The target was a cytotoxin from Planococcaceae, possibly a single domain of it: MFELEITNKFKKSYKKFHKNEQKAVSEALKLLATAPPFQPSLRTKRIEGTKSTFEATPNINIRISWEYSQTAEQTLILRNCGHHHDLLRNP

The starting binder was a nanobody, numbered sequentially along its chain: QLQLVESGGGLVQAGGSLRLSCTASGSTDNMGWFRQGPGKEREFVAVIVFDLSRAYYVDSVKGRFTISRDNAKNTLYLQMNSLKSEDTAVYYCAAQTITTDGATDYWGKGTRVTVSS

This is the structural model for those sequences.
Amino acid sequence: MFELEITNKFKKSYKKFHKNEQKAVSEALKLLATAPPFQPSLRTKRIEGTKSTFEATPNINIRISWEYSQTAEQTLILRNCGHHHDLLRNP
Amino acid sequence: QLQLVESGGGLVQAGGSLRLSCTASGSTDNMGWFRQGPGKEREFVAVIVFDLSRAYYVDSVKGRFTISRDNAKNTLYLQMNSLKSEDTAVYYCAAQTITTDGATDYWGKGTRVTVSS
């Protein structure tokens, strides 16, 4: 299992979601932590203009931006979450 | 179409070592190893993330297995030490390309590892 480092930005964005949206994010995080490179249901994409920031897709409306930690072993950094339009503006 | 060719499987006594290799026909973003033991689901073993050159392992192999990658040869290695009978499985090389349009996963045919008591 990968550890998840939750940023303040992610926390603030997560709190803005309705309960059902928070559940979708939480379920996606469980999958992401298990084996993140090989989770087809998350529809992983590289974020435009970055080398190592990735997008996961919990459902059609929601996106999560994340990256591998460069310093902590087996750790993913949760950068942000949001509706897909909003996330792409502030990944 | 990216192709993956594994080699290095075989029969080894418990406590022994094997080195698996996987050569990719082109560039990849991530490469890793999965395994499937008799009557079990395929499970994650190890992955190396190209951009970070950082390895990640399932807890059961940590300290015994070492994943490494030769980017010039597009070849992934798995050094397996202190082998246990529980490590008996078909080992699959996996690779992923990730673009702004999405990710594509590729799988090898597998190489068999048998660890005898």

Every structure, and every verdict on whether a change strengthened, weakened or preserved binding, was computed rather than measured.

The first variant changed the binder with Q96Y and G102L, and it came out far behind the start in the prediction. Gln96 had hydrogen-bonded to the backbone of target Pro37 and rested against Pro37 and Phe38, while Gly102 only grazed the target. The variant could not be placed reliably, so neither change could be singled out.

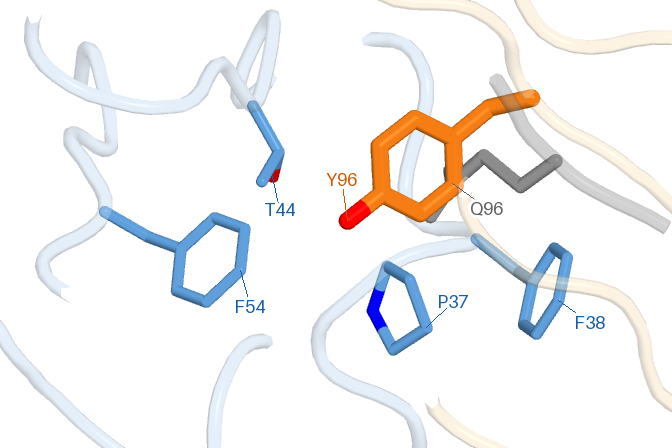
Q96Y is shown near target Pro37, Phe38, Thr44 and Phe54, with the old side chain gray, the new one orange and the target's residues blue. Throughout, dashed lines are the polar contacts of just the one model drawn; the discussion ignores those that don't recur across predictions.

I98F made a much poorer predicted binder than the start. Ile98 had nestled against target Thr44, Lys45, Arg46 and Phe54, with its backbone hydrogen-bonded to Arg46. A rigid ring may have been too bulky there, though no trustworthy model of the complex emerged to show it.

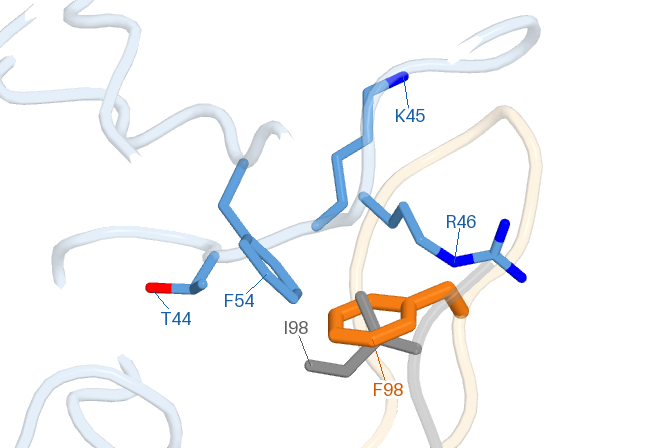
I98F is shown among target Thr44, Lys45, Arg46 and Phe54.

D105Y was expected to help, and this variant became the best design so far. Asp105 had hardly reached the target, whereas tyrosine lay against target Phe38 and Pro40. Binder Val47 also gained contact with Phe38. An aromatic ring probably suited this nonpolar surface better than a short, charged side chain.

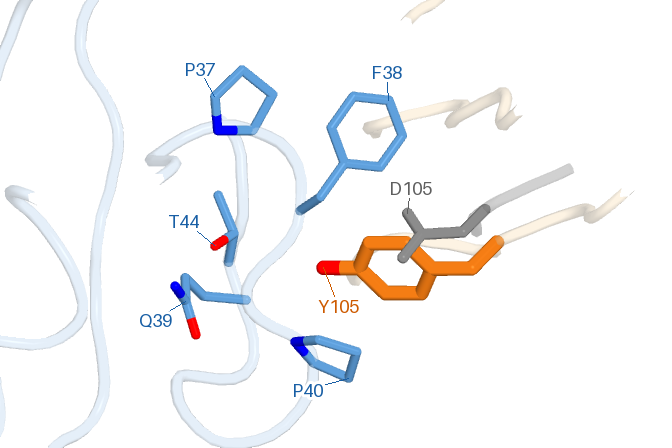
D105Y appears beside target Pro37, Phe38 and Pro40.

Adding D51K and Q96N boosted predicted binding, and both were carried forward. Asn96 kept the hydrogen bond to the target's Pro37 backbone and the contact with Phe38. At binder position 51, a salt bridge with target Arg46 gave way to neighboring positive charges, and binder Asp29 lost its own bridge to that arginine. The contacts did not explain the gain, and neither change could be credited alone.

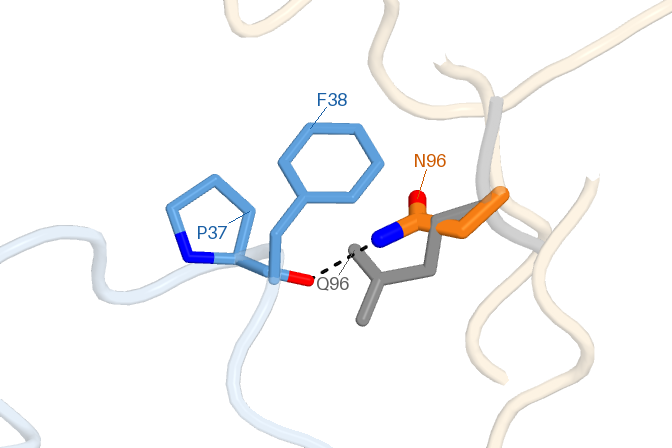
Q96N is drawn with target Pro37 and Phe38.

With G32L and Y56L, the next variant fell behind the best design so far in the prediction. Leu32 and binder Trp107 gained contact with target Phe38, but binder Asn30 and Val47 lost theirs. Leu56 still met target Phe2 and Gln74 but, unlike tyrosine, missed Tyr68. Either the reshuffling or the missing ring could have been responsible.

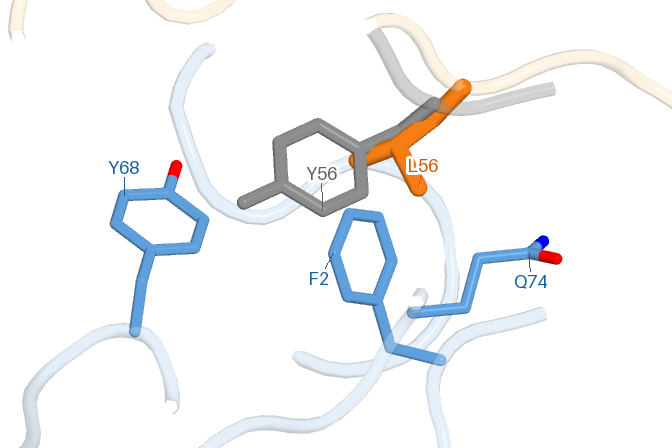
Y56L is shown against target Phe2, Tyr68 and Gln74.

R54H with Y105N was predicted to diminish binding sharply. Arg54 had hydrogen-bonded to the backbone of target Ser69 and Gln70, whereas histidine merely brushed Ser69. Asn105 gave up the tyrosine's packing against target Phe38 and Pro40, and binder Tyr56 slipped off target Tyr68. Loosening separate patches at once may explain the size of the drop.

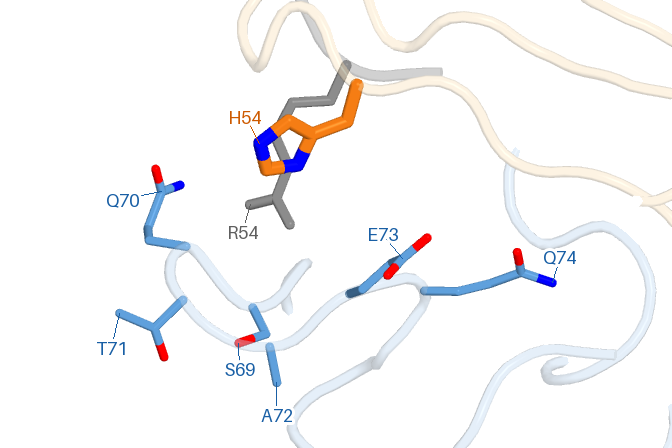
R54H appears alongside the target stretch from Ser69 to Gln74.

D101R left predicted binding about the same and was not kept. Both side chains only skimmed target Lys45, probably too loosely for the charge reversal to matter.

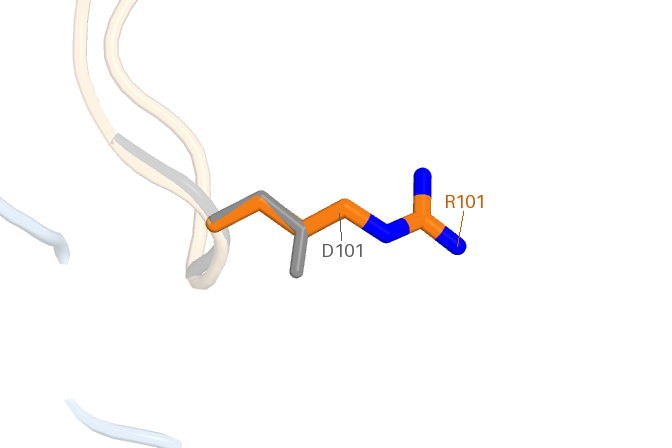
D101R is shown with no target residue close enough to draw.

The pairing of G32A and Y105R gave a far poorer predicted binder. Ala32 gained contact with target Phe38, and Arg105 still lay against Phe38 and Pro40, so the contacts offered no obvious cause. A flexible, charged side chain may have been a poor substitute for tyrosine, or the added methyl at binder position 32 may have crowded the site.

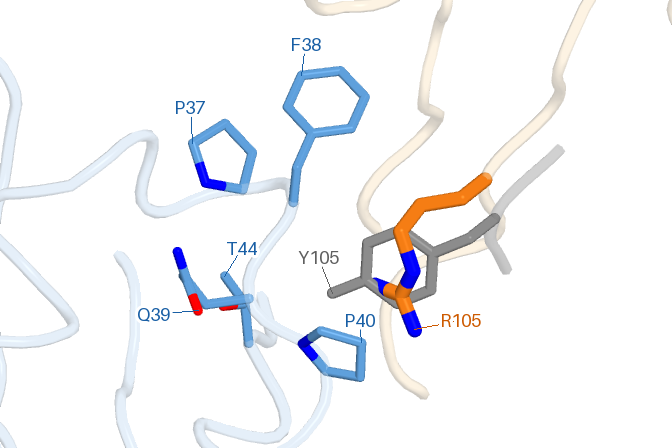
Y105R is drawn near target Pro37, Phe38 and Pro40.

K51F with D101R came out roughly level in the prediction, and neither was retained. Phe51 removed the positive charge beside target Arg46 and touched target Ser52, while Arg101 stayed at the fringe. Since D101R alone had been neutral, the repulsion involving binder Lys51 probably cost little.

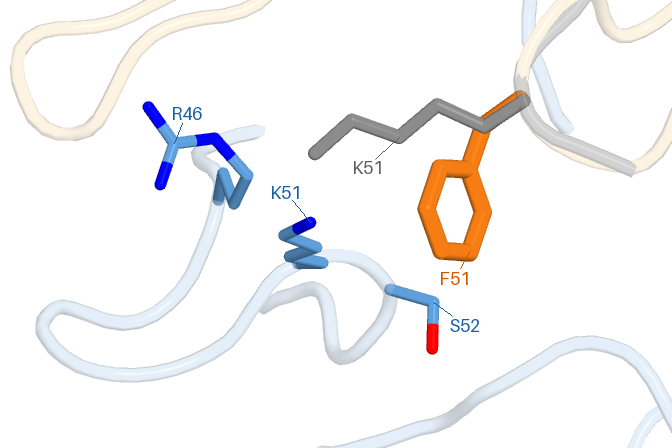
The binder's K51F is shown with the target's Arg46, Lys51 and Ser52.

N30F was expected to hurt badly. Asn30 had rested against target Pro37 and Phe38, and phenylalanine kept those contacts while reaching Phe54 and Tyr68 too. Touching more of the target did not mean fitting better, perhaps because the position needed something small and polar.

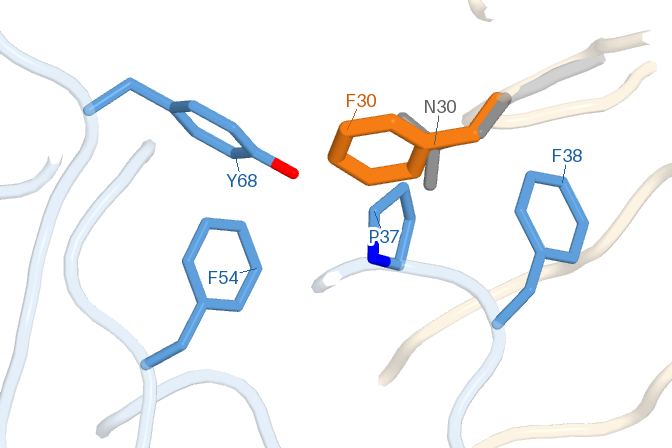
N30F appears among target Pro37, Phe38, Phe54 and Tyr68.

M31E made little difference to predicted binding and was left out. Methionine and glutamate alike had only glancing contact with target Phe38, suggesting that this side chain contributed little to the interface.

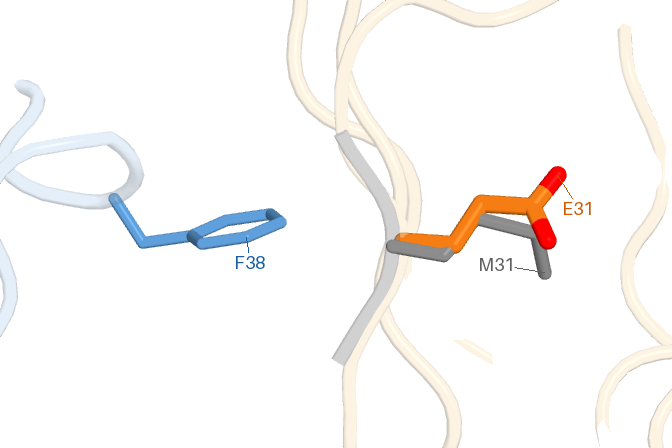
M31E is shown near target Phe38.

The I98L variant came out behind in the prediction. Leucine met target Thr44, Lys45 and Phe54 just as isoleucine had. The two side chains differ in where they branch, so the cause may have been a subtle mismatch of shape.

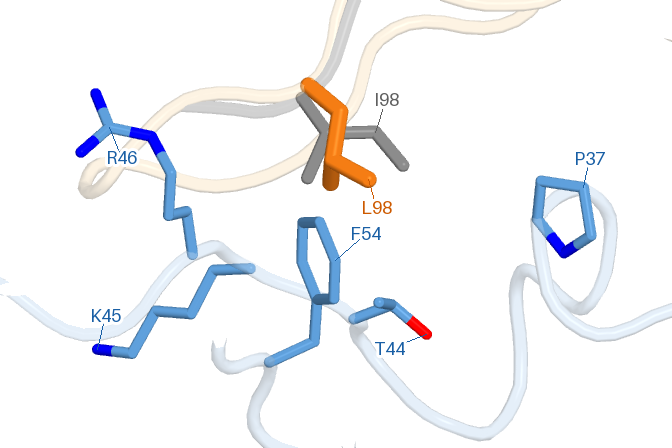
I98L is drawn with target Pro37, Thr44, Lys45, Arg46 and Phe54.

Predicted binding fell steeply with N30W. Tryptophan stayed against target Pro37 and Phe38, and binder Ile98 gained contact with target Arg46, but binder Asn96 lost its contact with Phe38. As with phenylalanine, a large ring seemed a poor replacement for the compact, polar Asn30.

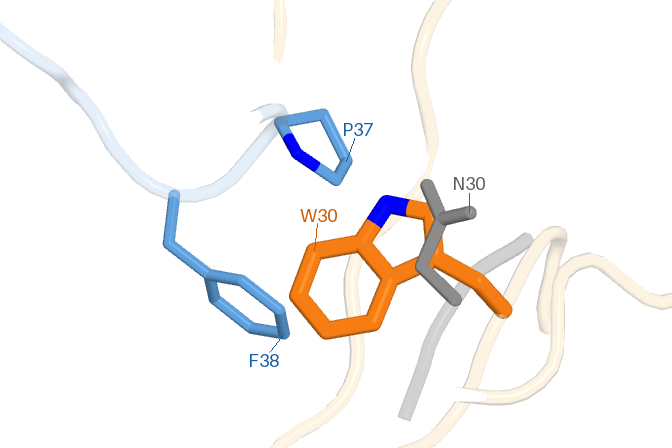
N30W appears beside target Pro37 and Phe38.

V47L produced a better predicted binder, which became the best design so far. Leucine kept valine's contacts with target Pro37 and Phe38 and extended to Ala35, while binder Phe44 settled against Thr34 in the adjoining target helix. The slightly longer side chain probably covered this nonpolar loop more fully.

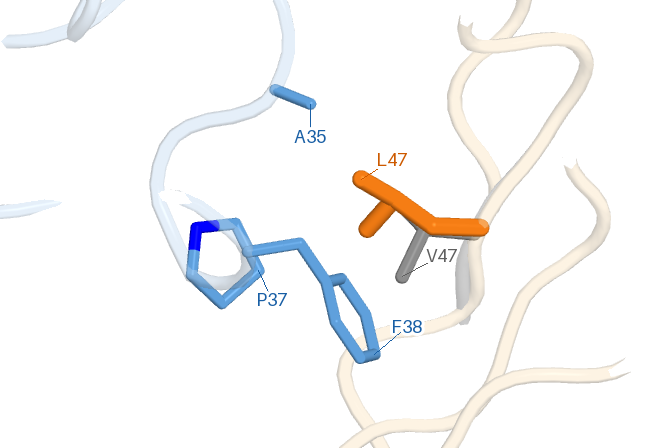
V47L is shown against target Ala35, Pro37 and Phe38.

Together, N30I and L47I came out far behind that design in the prediction. Ile30 kept asparagine's contacts with target Pro37 and Phe38, but Ile47 fell short of Ala35. Binder Phe44 also lost target Thr34, although binder Phe34 picked up Ala35. Losing leucine's reach, asparagine's polarity or both could have mattered.

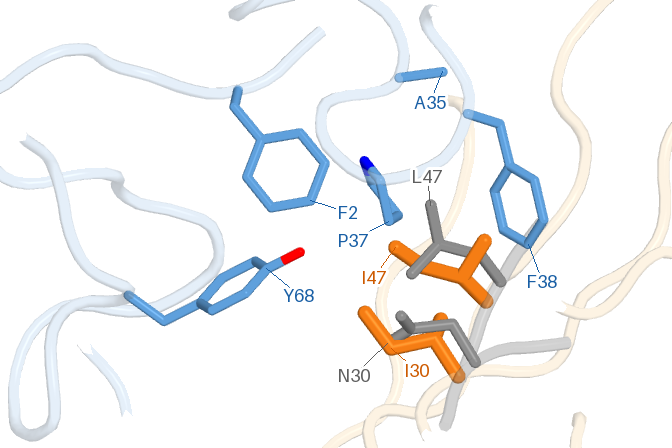
L47I and N30I are drawn with target Phe2, Ala35, Pro37, Phe38 and Tyr68.

L52N with R54T was expected to hurt. Leu52 had leaned on target Tyr68, which asparagine scarcely reached. Arg54 had hydrogen-bonded to the target's Ser69 backbone and lain along Gln70, whereas threonine made no lasting contact. A new contact between binder Lys51 and target Ser52 apparently did not compensate.

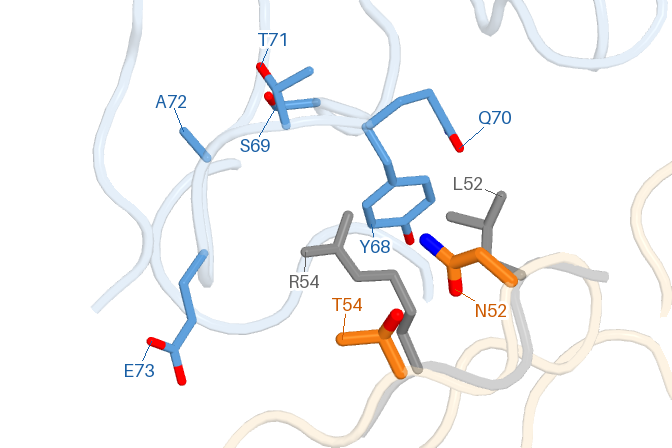
R54T and L52N appear beside the target stretch from Tyr68 to Glu73.

Combining M31V and N96M greatly diminished predicted binding. Val31 had no stable contact with the target. Met96 lay against target Pro37 and Phe38 but could not donate asparagine's hydrogen bond, and binder Asn30 lost contact with both residues. Position 31 had tolerated glutamate, making N96M the likelier cause, though it was not tested alone.

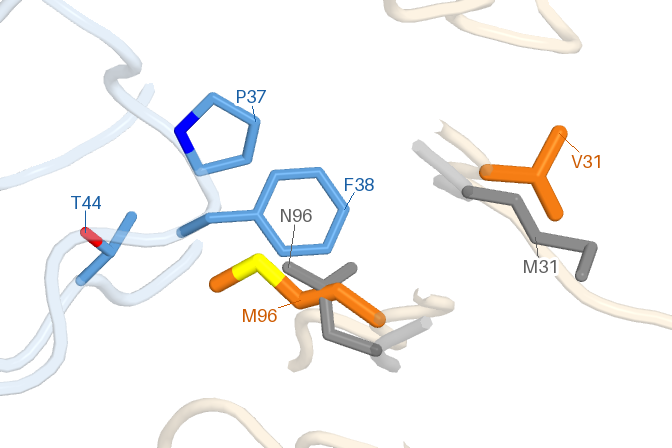
N96M and M31V are shown near target Pro37, Phe38 and Thr44.

V49W gave a poorer predicted binder. Valine had touched target Tyr68, and tryptophan added Ser52 and Phe54. Meanwhile, binder Phe44, Leu47 and Leu52 lost their respective contacts with target Thr34, Ala35 and Tyr68, suggesting that the large ring made room at their expense.

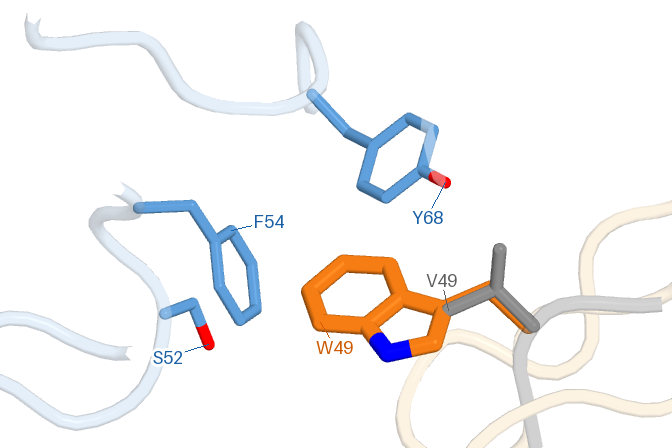
V49W is drawn among target Ser52, Phe54 and Tyr68.

I98L, now made in the design carrying Leu47, again came out behind in the prediction. Leucine kept target Thr44, Lys45 and Phe54 but missed Pro37, which isoleucine reached in this design. The repeat supported a preference for isoleucine's shape.

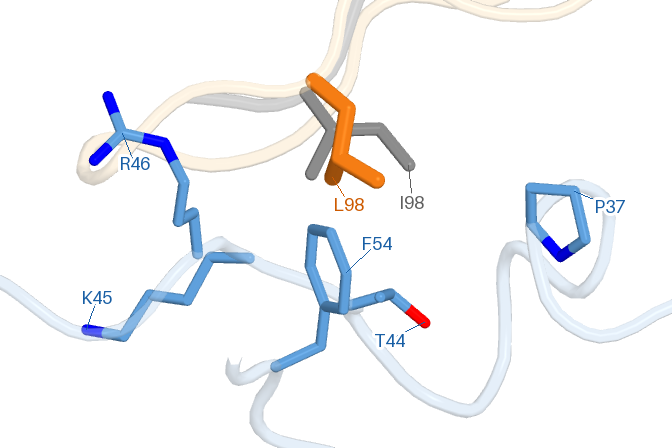
I98L is shown with target Pro37, Thr44, Lys45, Arg46 and Phe54.

The best design overall carried V47L, D51K, Q96N and D105Y, and it was a far better predicted binder than the start, with a confidently modelled interface: QLQLVESGGGLVQAGGSLRLSCTASGSTDNMGWFRQGPGKEREFVALIVFKLSRAYYVDSVKGRFTISRDNAKNTLYLQMNSLKSEDTAVYYCAANTITTDGATYYWGKGTRVTVSS

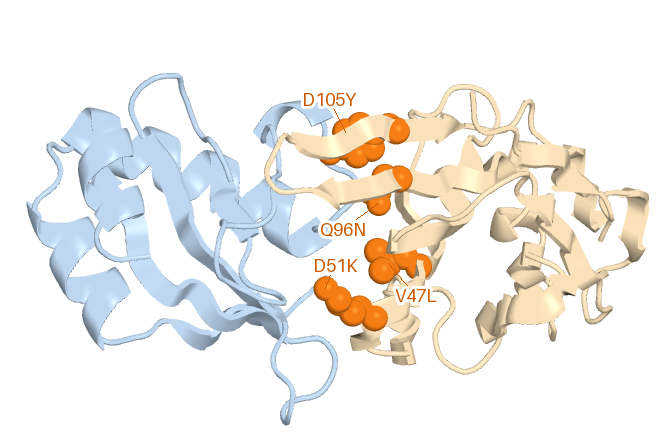
The whole final complex is shown with the target pale blue, the binder pale orange and the side chains that differ from the start as orange spheres.

The predictions favored a binder that fitted closely around the target's Pro37 and Phe38. That meant leucine at binder position 47, reaching target Ala35, and tyrosine at 105, covering target Phe38 and Pro40, with support from binder Phe34, Phe44 and Ala94. Small polar side chains fared best at binder positions 30 and 96, with Asn96 donating a hydrogen bond to the target backbone.

Around that center, the predictions favored keeping binder Ile98 against target Thr44, Lys45 and Phe54, beside the backbone hydrogen bonds from binder Thr99 and Ala103. They also favored binder Val49, Leu52 and Tyr56 around target Tyr68, and the long Arg54 reaching the neighboring target loop, although positions 52, 54 and 56 were only changed in pairs. Binder positions 31, 51 and 101 appeared tolerant, and salt bridges to target Arg46 were dispensable.

The changes to avoid were bulky rings at binder positions 30, 49 and 98, and even leucine at 98. On the evidence of paired changes, it also looked unwise to enlarge Gly32, remove the amide at 96 or replace Tyr105. Extra contacts alone did not guarantee a better prediction, and the shape and chemistry of each side chain seemed to matter more.